# Fitting a nanobody to a helix of an IS3 family transposase

A helix that mixes greasy side chains with lysines and arginines poses a double problem: a binder has to cover the hydrophobic surface without stranding the neighbouring charges away from water. The target here, from an IS3 family transposase of Gammaproteobacteria, presented such a surface to a 112-residue nanobody.

Target sequence: MSSYYERRQRRVLIQAKRRILRAKVKRLFDKSRGSAGTRTLIGMLKDEGLTLGRCKVAGLMKEQGLVSKQPCQRQFKFDP

Starting nanobody: EVQLVESGGGLVQAGGSLRLSCVASGISISHHLMAWYRQPPGNERDWVATILQDDTELADSVKGRFTVSRDNAKNTLYLQMNSLEPEDTATYYCWDDHYEIWGQGTLVTVSS

The predicted pose of the binder on its target:
């Protein structure tokens, strides 16, 4: 099995994971009736046993057009 | 020691069903992203399904035929395969994304 194929398969898993995470964020956002921002969603995800960073949650919201009253506060350092 | 062990593979006729199990030991998988992959003979390992908590994703080629599930009390991941086709012939592997480990695989052969 070549490294090109291994990288491709990891990319497929990453995309599947991202789709699941988007669905989870969407569901929690809707449960909040659209009021939850990034910070609140982080807490709600932790209550379900899933720890995500602030910028990742903000990105998942942005990908779906989810806008709250309190959008993610950008920090001056990125930690991808 | 951390291990994943697949079982439930075998020979089945087209249209048949199998349920695969992946038993985890040395770890709890209840909060991990887990996946099923398959490697057809002479081909690359292809993604089949992913589960995280109660949410699942399946490859388009198996949607409506396969279901992934988990029993946290048994620390076991399942793949239910229905309406099997010869193209489903492969060695099936489970993957724990947290520890980045594979099981040893279980062979599924679907004859026409």

All structures and binding changes described here were computed, not measured. Numbering runs sequentially along each chain, without an antibody scheme. Each variant was compared with the parent sequence, the best design up to that point.

At the start, the binder's framework residues E44 to W47 lay along the target helix between Y5 and A16. Binder L33, T50 and W95 gathered around target L13, and binder D97 paired with target K17. Further along, the CDR2 loop covered target I20 and placed acidic side chains beside target R19, K24 and R27.

## 1. L52F and D55P

Should L52F and D55P be made, the prediction ran, recognition of the target would deteriorate sharply. Binder L52 had rested against target I20, K24 and L50, while D55 formed salt bridges with target K24 and R27. The variant could not be placed reliably. Phenylalanine added bulk and proline removed a charge, and either may have hurt.

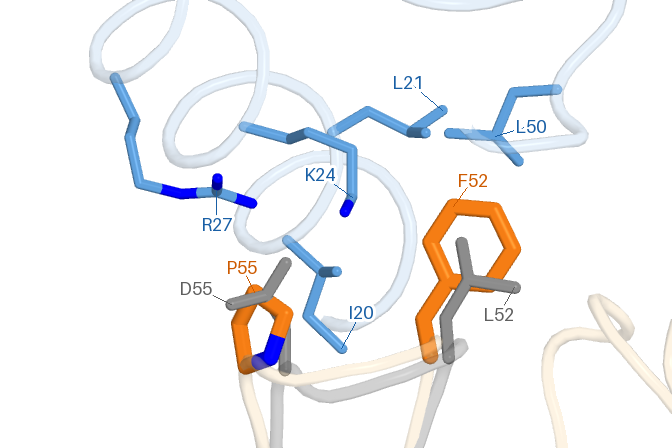
L52F and D55P near target I20, K24, R27 and L50, with old side chains in gray, new ones in orange and target residues in blue. Throughout, dashed lines are the polar contacts of just the one model drawn; only those that persist from model to model count as bonds in the text.

## 2. E57R and D97V

For the E57R and D97V variant, predicted binding deteriorated greatly, and no dependable pose emerged. Both replacements removed an acid from a salt bridge, E57 with target R19 and D97 with target K17. The new arginine may also have repelled target R19.

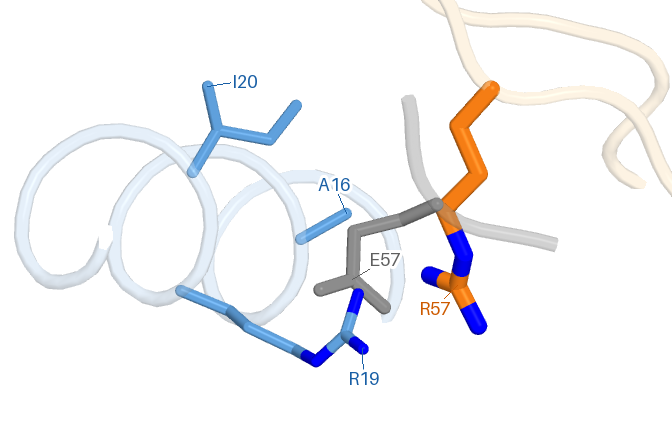
E57R beside target A16, R19 and I20.

## 3. T56V and W95D

T56V with W95D was predicted to be strongly affinity-reducing. Binder T56 had only grazed target I20, whereas W95 lay against target L13. A carboxylate would be a poor substitute for an aromatic ring beside leucine, although the variant's uncertain placement left that an inference.

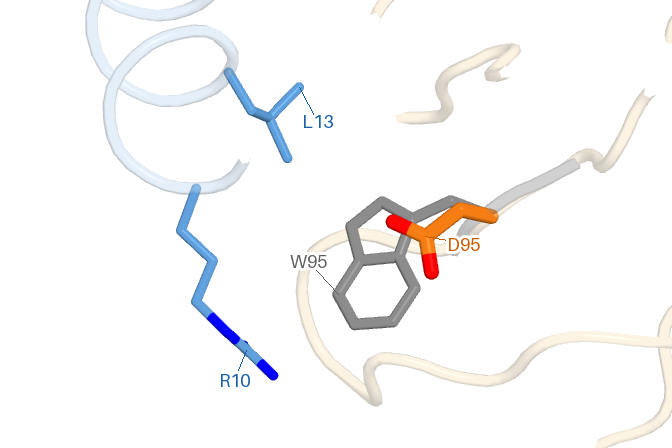
W95D near target R10 and L13, with the variant laid onto the parent's pose.

## 4. L52V and D55W

With L52V and D55W in the binder, computed binding went down steeply, and the complex was poorly defined. Valine shortened a side chain that had reached target I20, K24 and L50. Tryptophan offered plenty of surface, but no negative charge for target K24 and R27.

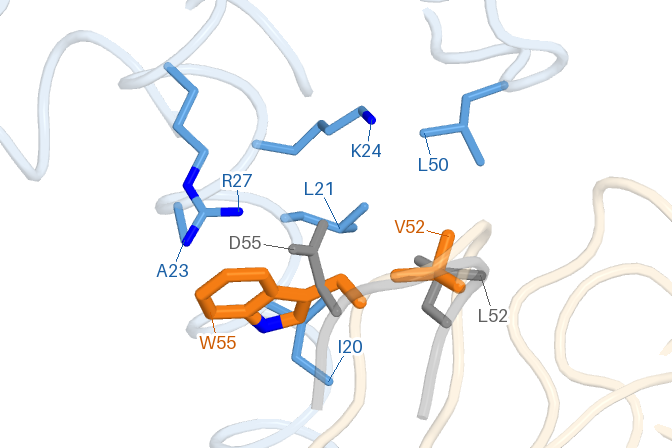
L52V and D55W among target I20, K24, R27 and L50.

## 5. L52F and D55N

The predicted outcome of L52F and D55N was a loss of binding, again without a trustworthy pose. Asparagine kept roughly the shape of aspartate but could not form its salt bridges to target K24 and R27. The loss was milder than with L52F and D55P, suggesting that position 55 tolerated asparagine better than proline in this pairing.

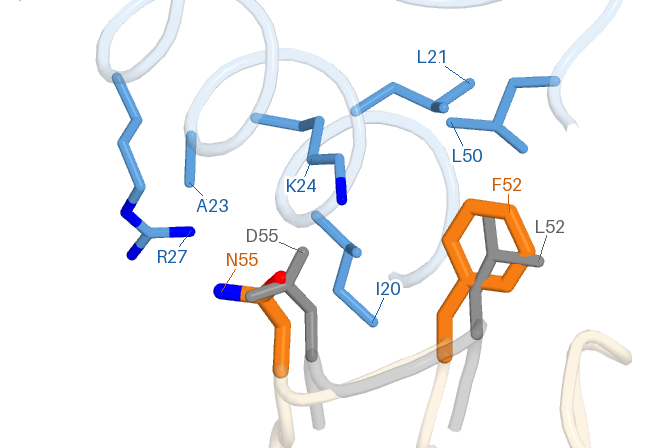
L52F and D55N beside target I20, K24, R27 and L50.

## 6. Q53T and Y99N

As for Q53T and Y99N, this binder was predicted to hold the target more tightly, and it became the parent sequence. Q53 had hydrogen-bonded to target K24 and the backbone of target E48. The shorter, branched threonine kept the K24 bond and traded the other for contact with target L50.

Nearby, binder L52 exchanged target K24 for L21, while binder D97 gained a salt bridge to target R10 and contact with target L13. Position 99 had no lasting contact before or after, but an indirect contribution could not be excluded.

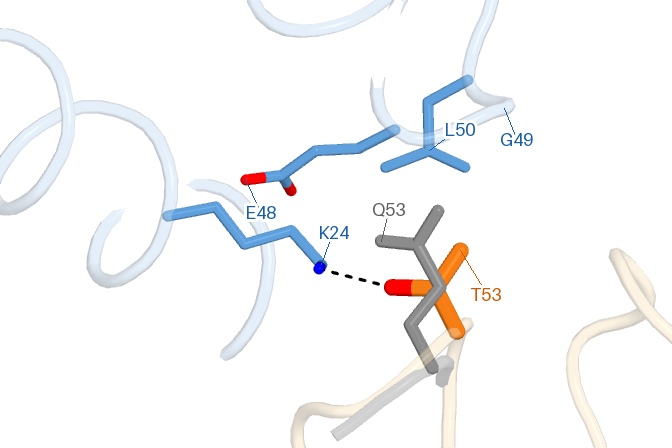
Q53T beside target K24, E48, G49 and L50.

## 7. H31N and A35E

Should H31N and A35E be introduced, recognition was expected to deteriorate badly. Binder H31 had leaned on target G49, and A35 sat just within reach of target L13. No reliable pose was found; possible causes included losing the histidine ring and crowding a charged glutamate against a hydrophobic patch.

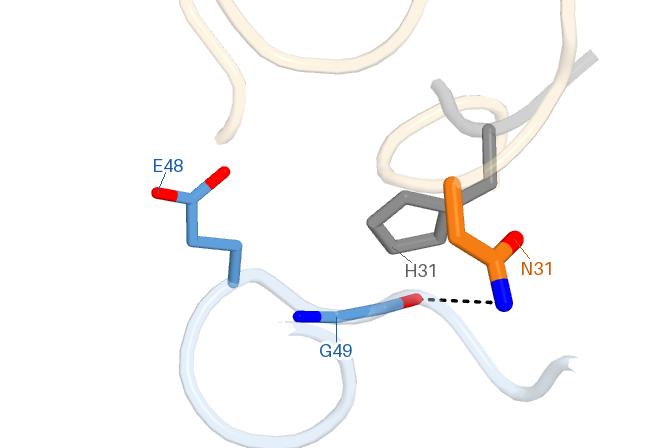
H31N near target E48 and G49.

## 8. L52N and T53D

For the L52N and T53D variant, modelled binding deteriorated severely, leaving its position uncertain. L52 had nestled among target I20, L21 and L50, and T53 also touched that last leucine. An amide and an acid probably suited this greasy cluster poorly, even with target K24 nearby.

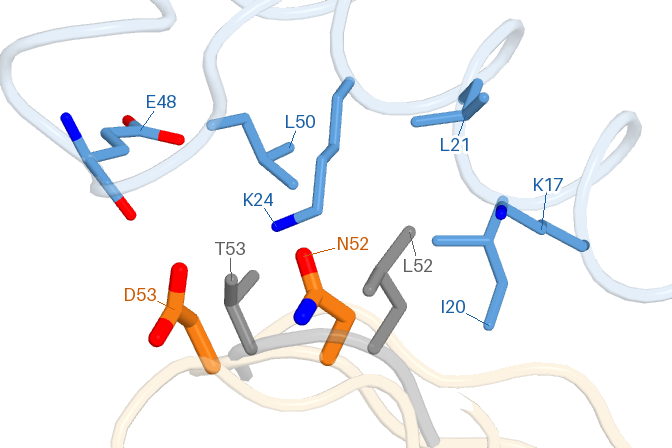
L52N and T53D among target I20, L21, K24 and L50.

## 9. T56L and E57D

The computed verdict on T56L and E57D was strongly affinity-reducing, with no settled pose. E57 had lain along target R19 and I20, forming a salt bridge with the arginine. Aspartate kept the charge but, being one carbon shorter, may have lacked the reach. The larger leucine at position 56, on the fringe of target I20, could also have been responsible.

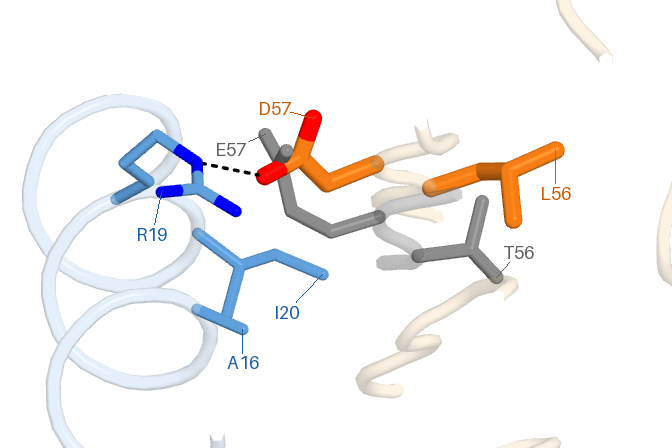
T56L and E57D near target A16, R19 and I20.

## 10. T53H and D54P

When T53H and D54P were made, predicted binding went up substantially, and both were carried into the new parent sequence. T53 had contacted target K24 and L50, whereas H53 engaged K24 through a backbone hydrogen bond. D54 had only brushed target K24, but P54 rested against target R27. Proline restricts backbone motion and may have steadied the loop, though neither replacement was tried alone.

Contacts also changed further away. Binder L33 switched from target L13 to I20, and Y37 settled against target V12 and L13. Binder R45 lost its backbone hydrogen bond to target Q9, and W47 left target V12.

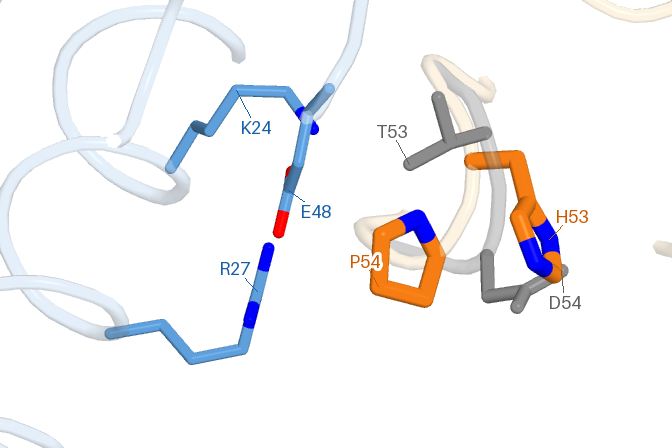
T53H and D54P near target K24, R27 and E48, with the old binder laid onto the new pose.

## 11. D55N and E57K

The outcome of D55N and E57K was a large predicted loss of binding, with no convincing placement. The parent's acids had paired with target R19, K24 and R27. Neutralising one and reversing the other probably spoiled the loop's match to this positive stretch of helix.

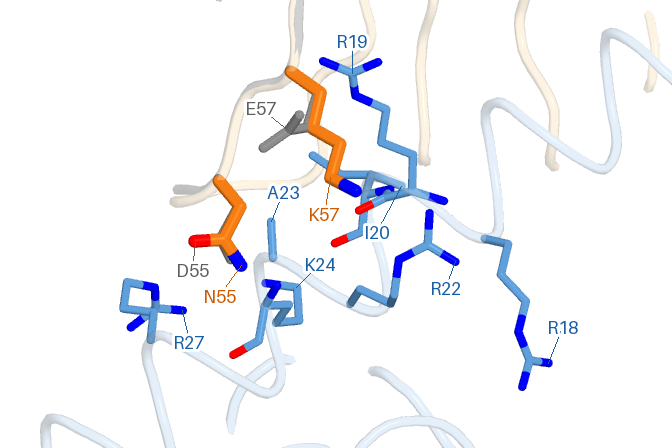
D55N and E57K near target R19, I20, K24 and R27, with the variant laid onto the parent's pose.

## 12. L33M and D55L

Given L33M and D55L, the nanobody was predicted to bind far more loosely. In a shifted pose, M33 kept contact with target K17 but met L21 instead of I20. L55 still lay against target I20, K24 and R27 and added A23, yet the aspartate's salt bridges were gone, as was the bridge from binder E44 to target R8. Hydrophobic contact apparently did not make up for charge pairing.

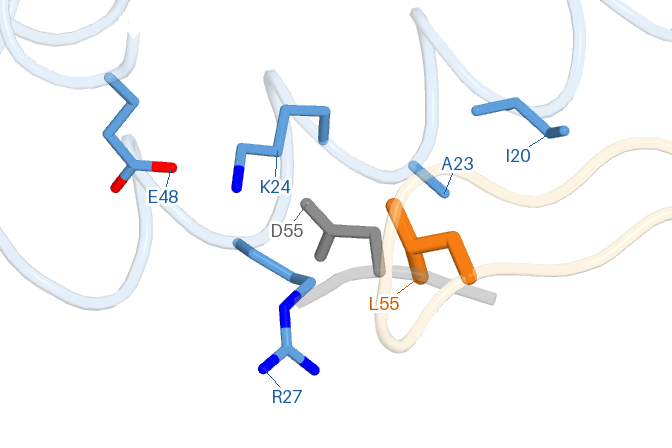
D55L among target I20, A23, K24 and R27.

## 13. L33V and E100M

Were L33V and E100M made, modelled recognition would deteriorate markedly. The shorter valine reached target K17 but no longer I20, while position 100 had no stable contact in either form. Binder Y37 also lost target V12, and the framework's hold on target R8 loosened, so the cost may have been spread along the helix.

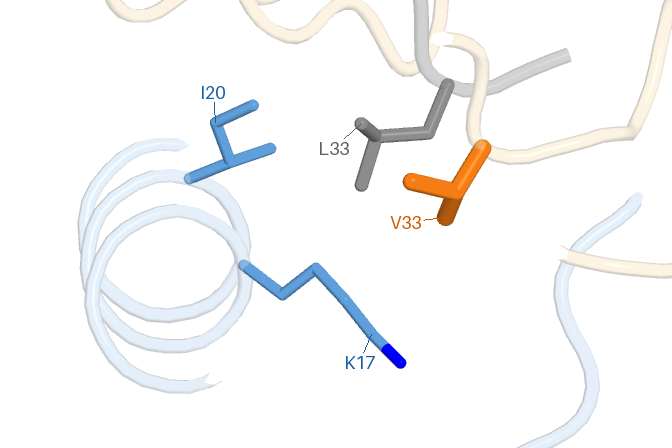
L33V beside target K17 and I20.

## 14. H32D and L33F

For the H32D and L33F variant, computed binding deteriorated heavily. Position 32 made no persistent contact either way. F33 kept target K17 and I20 and added L21, but binder Y37 came away from target V12 and L13. The larger ring may have gained local contact at the expense of the neighbouring fit.

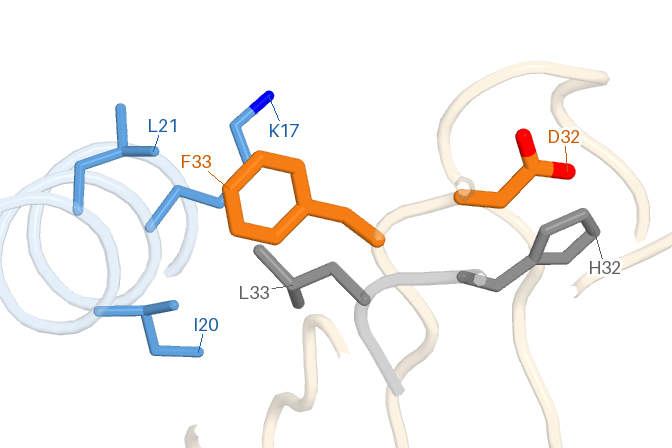
H32D and L33F near target K17, I20 and L21.

## 15. T56F and W95I

T56F with W95I came out as strongly affinity-reducing in the prediction. Phenylalanine, like threonine, merely skimmed target I20, while isoleucine lost the tryptophan's contact with target L13. Binder R45 and D46 also lost their bonds to target R8. Together with the W95D variant, this suggested that position 95 needed a large ring, although both variants also altered T56.

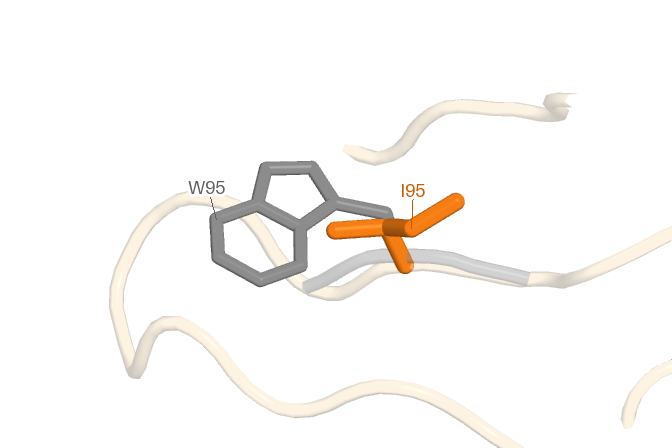
W95I, with the old binder laid onto the new pose and no target residue close enough to be drawn.

## 16. L33E and E57Y

With L33E and E57Y, expected binding went down a long way. E33 gained a salt bridge to target K17 but lost contact with I20. Y57 stayed against target I20 and A23 but gave up the bridge to R19, and binder D46 lost its bridge to target R8. The new charge pair seemingly could not repay those losses.

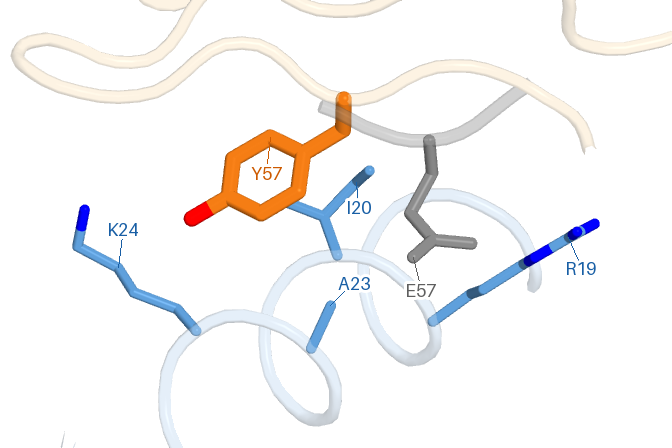
E57Y beside target R19, I20 and A23.

## 17. L52F and D55Q

The computed outcome of L52F and D55Q was a major loss of binding, and the pose was unresolved. In the parent, L52 touched target K24 and shared a backbone hydrogen bond with it. Glutamine at position 55 removed a like charge near target E48, but pairing with target K24 and R27 probably mattered more. The part played by L52F was never isolated.

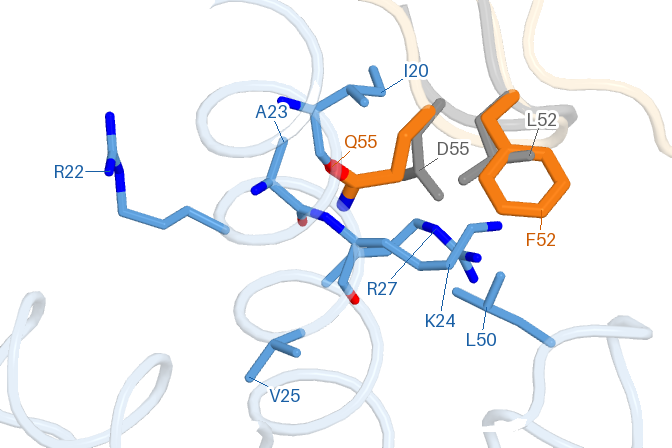
L52F and D55Q near target I20, K24, R27 and L50, with the variant laid onto the parent's pose.

## 18. T50F and P54W

As for T50F and P54W, the binder was expected to hold the target much more loosely. Position 50 left target I20 for L13, A16 and K17, while W54 kept the proline's contact with target R27. The pose shifted, and binder E44 lost its salt bridge to target R8, perhaps because the added bulk displaced the helix.

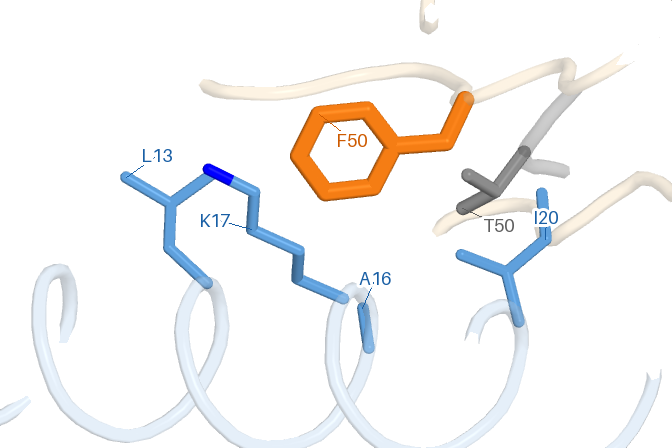
T50F among target L13, A16, K17 and I20.

## 19. L33T and L58I

Should L33T and L58I be made, predicted recognition would deteriorate considerably. Like valine, threonine at position 33 retained target K17 but lost I20. I58 lacked the leucine's backbone hydrogen bond to target R19, and binder Y37 lost target V12 and L13. Isoleucine branches closer to the backbone, which may have altered the local conformation.

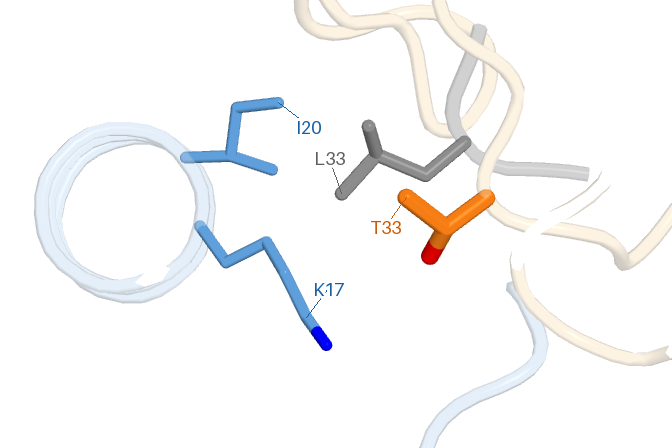
L33T beside target K17 and I20.

## What this target wants from a binder

The best design came from variant 10 and carried Q53H, D54P and Y99N relative to the start, with position 53 having passed through threonine. It was predicted to bind far better than the starting nanobody, through a confidently modelled interface.

Final sequence: EVQLVESGGGLVQAGGSLRLSCVASGISISHHLMAWYRQPPGNERDWVATILHPDTELADSVKGRFTVSRDNAKNTLYLQMNSLEPEDTATYYCWDDHNEIWGQGTLVTVSS

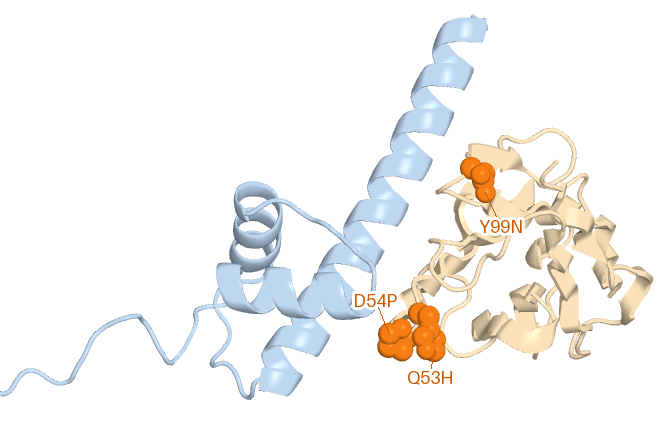
The whole final complex, with the target in pale blue, the binder in pale orange and side chains that differ from the start as orange spheres.

The predictions favored acids spaced to meet the helix's positive charges: binder E44 and D46 for target R8, D97 for target K17, E57 and D60 for target R19, and D55 for target K24 and R27. Aromatic binder residues Y37, W95 and W102 covered target L13, while the smaller L33 and T50 fitted against target I20. In CDR2, they favored keeping L52 and following it with histidine and proline, beside target K24 and R27.

They disfavored removing the salt-bridging acids at binder positions 55, 57 and 97, shrinking W95, exchanging the leucines at 33 and 52, and adding large rings at 50 and 54. Because replacements always came in pairs, these single-position lessons remained inferences. Overall, the predictions favored refining the CDR2 turn while preserving the charge pairs around it.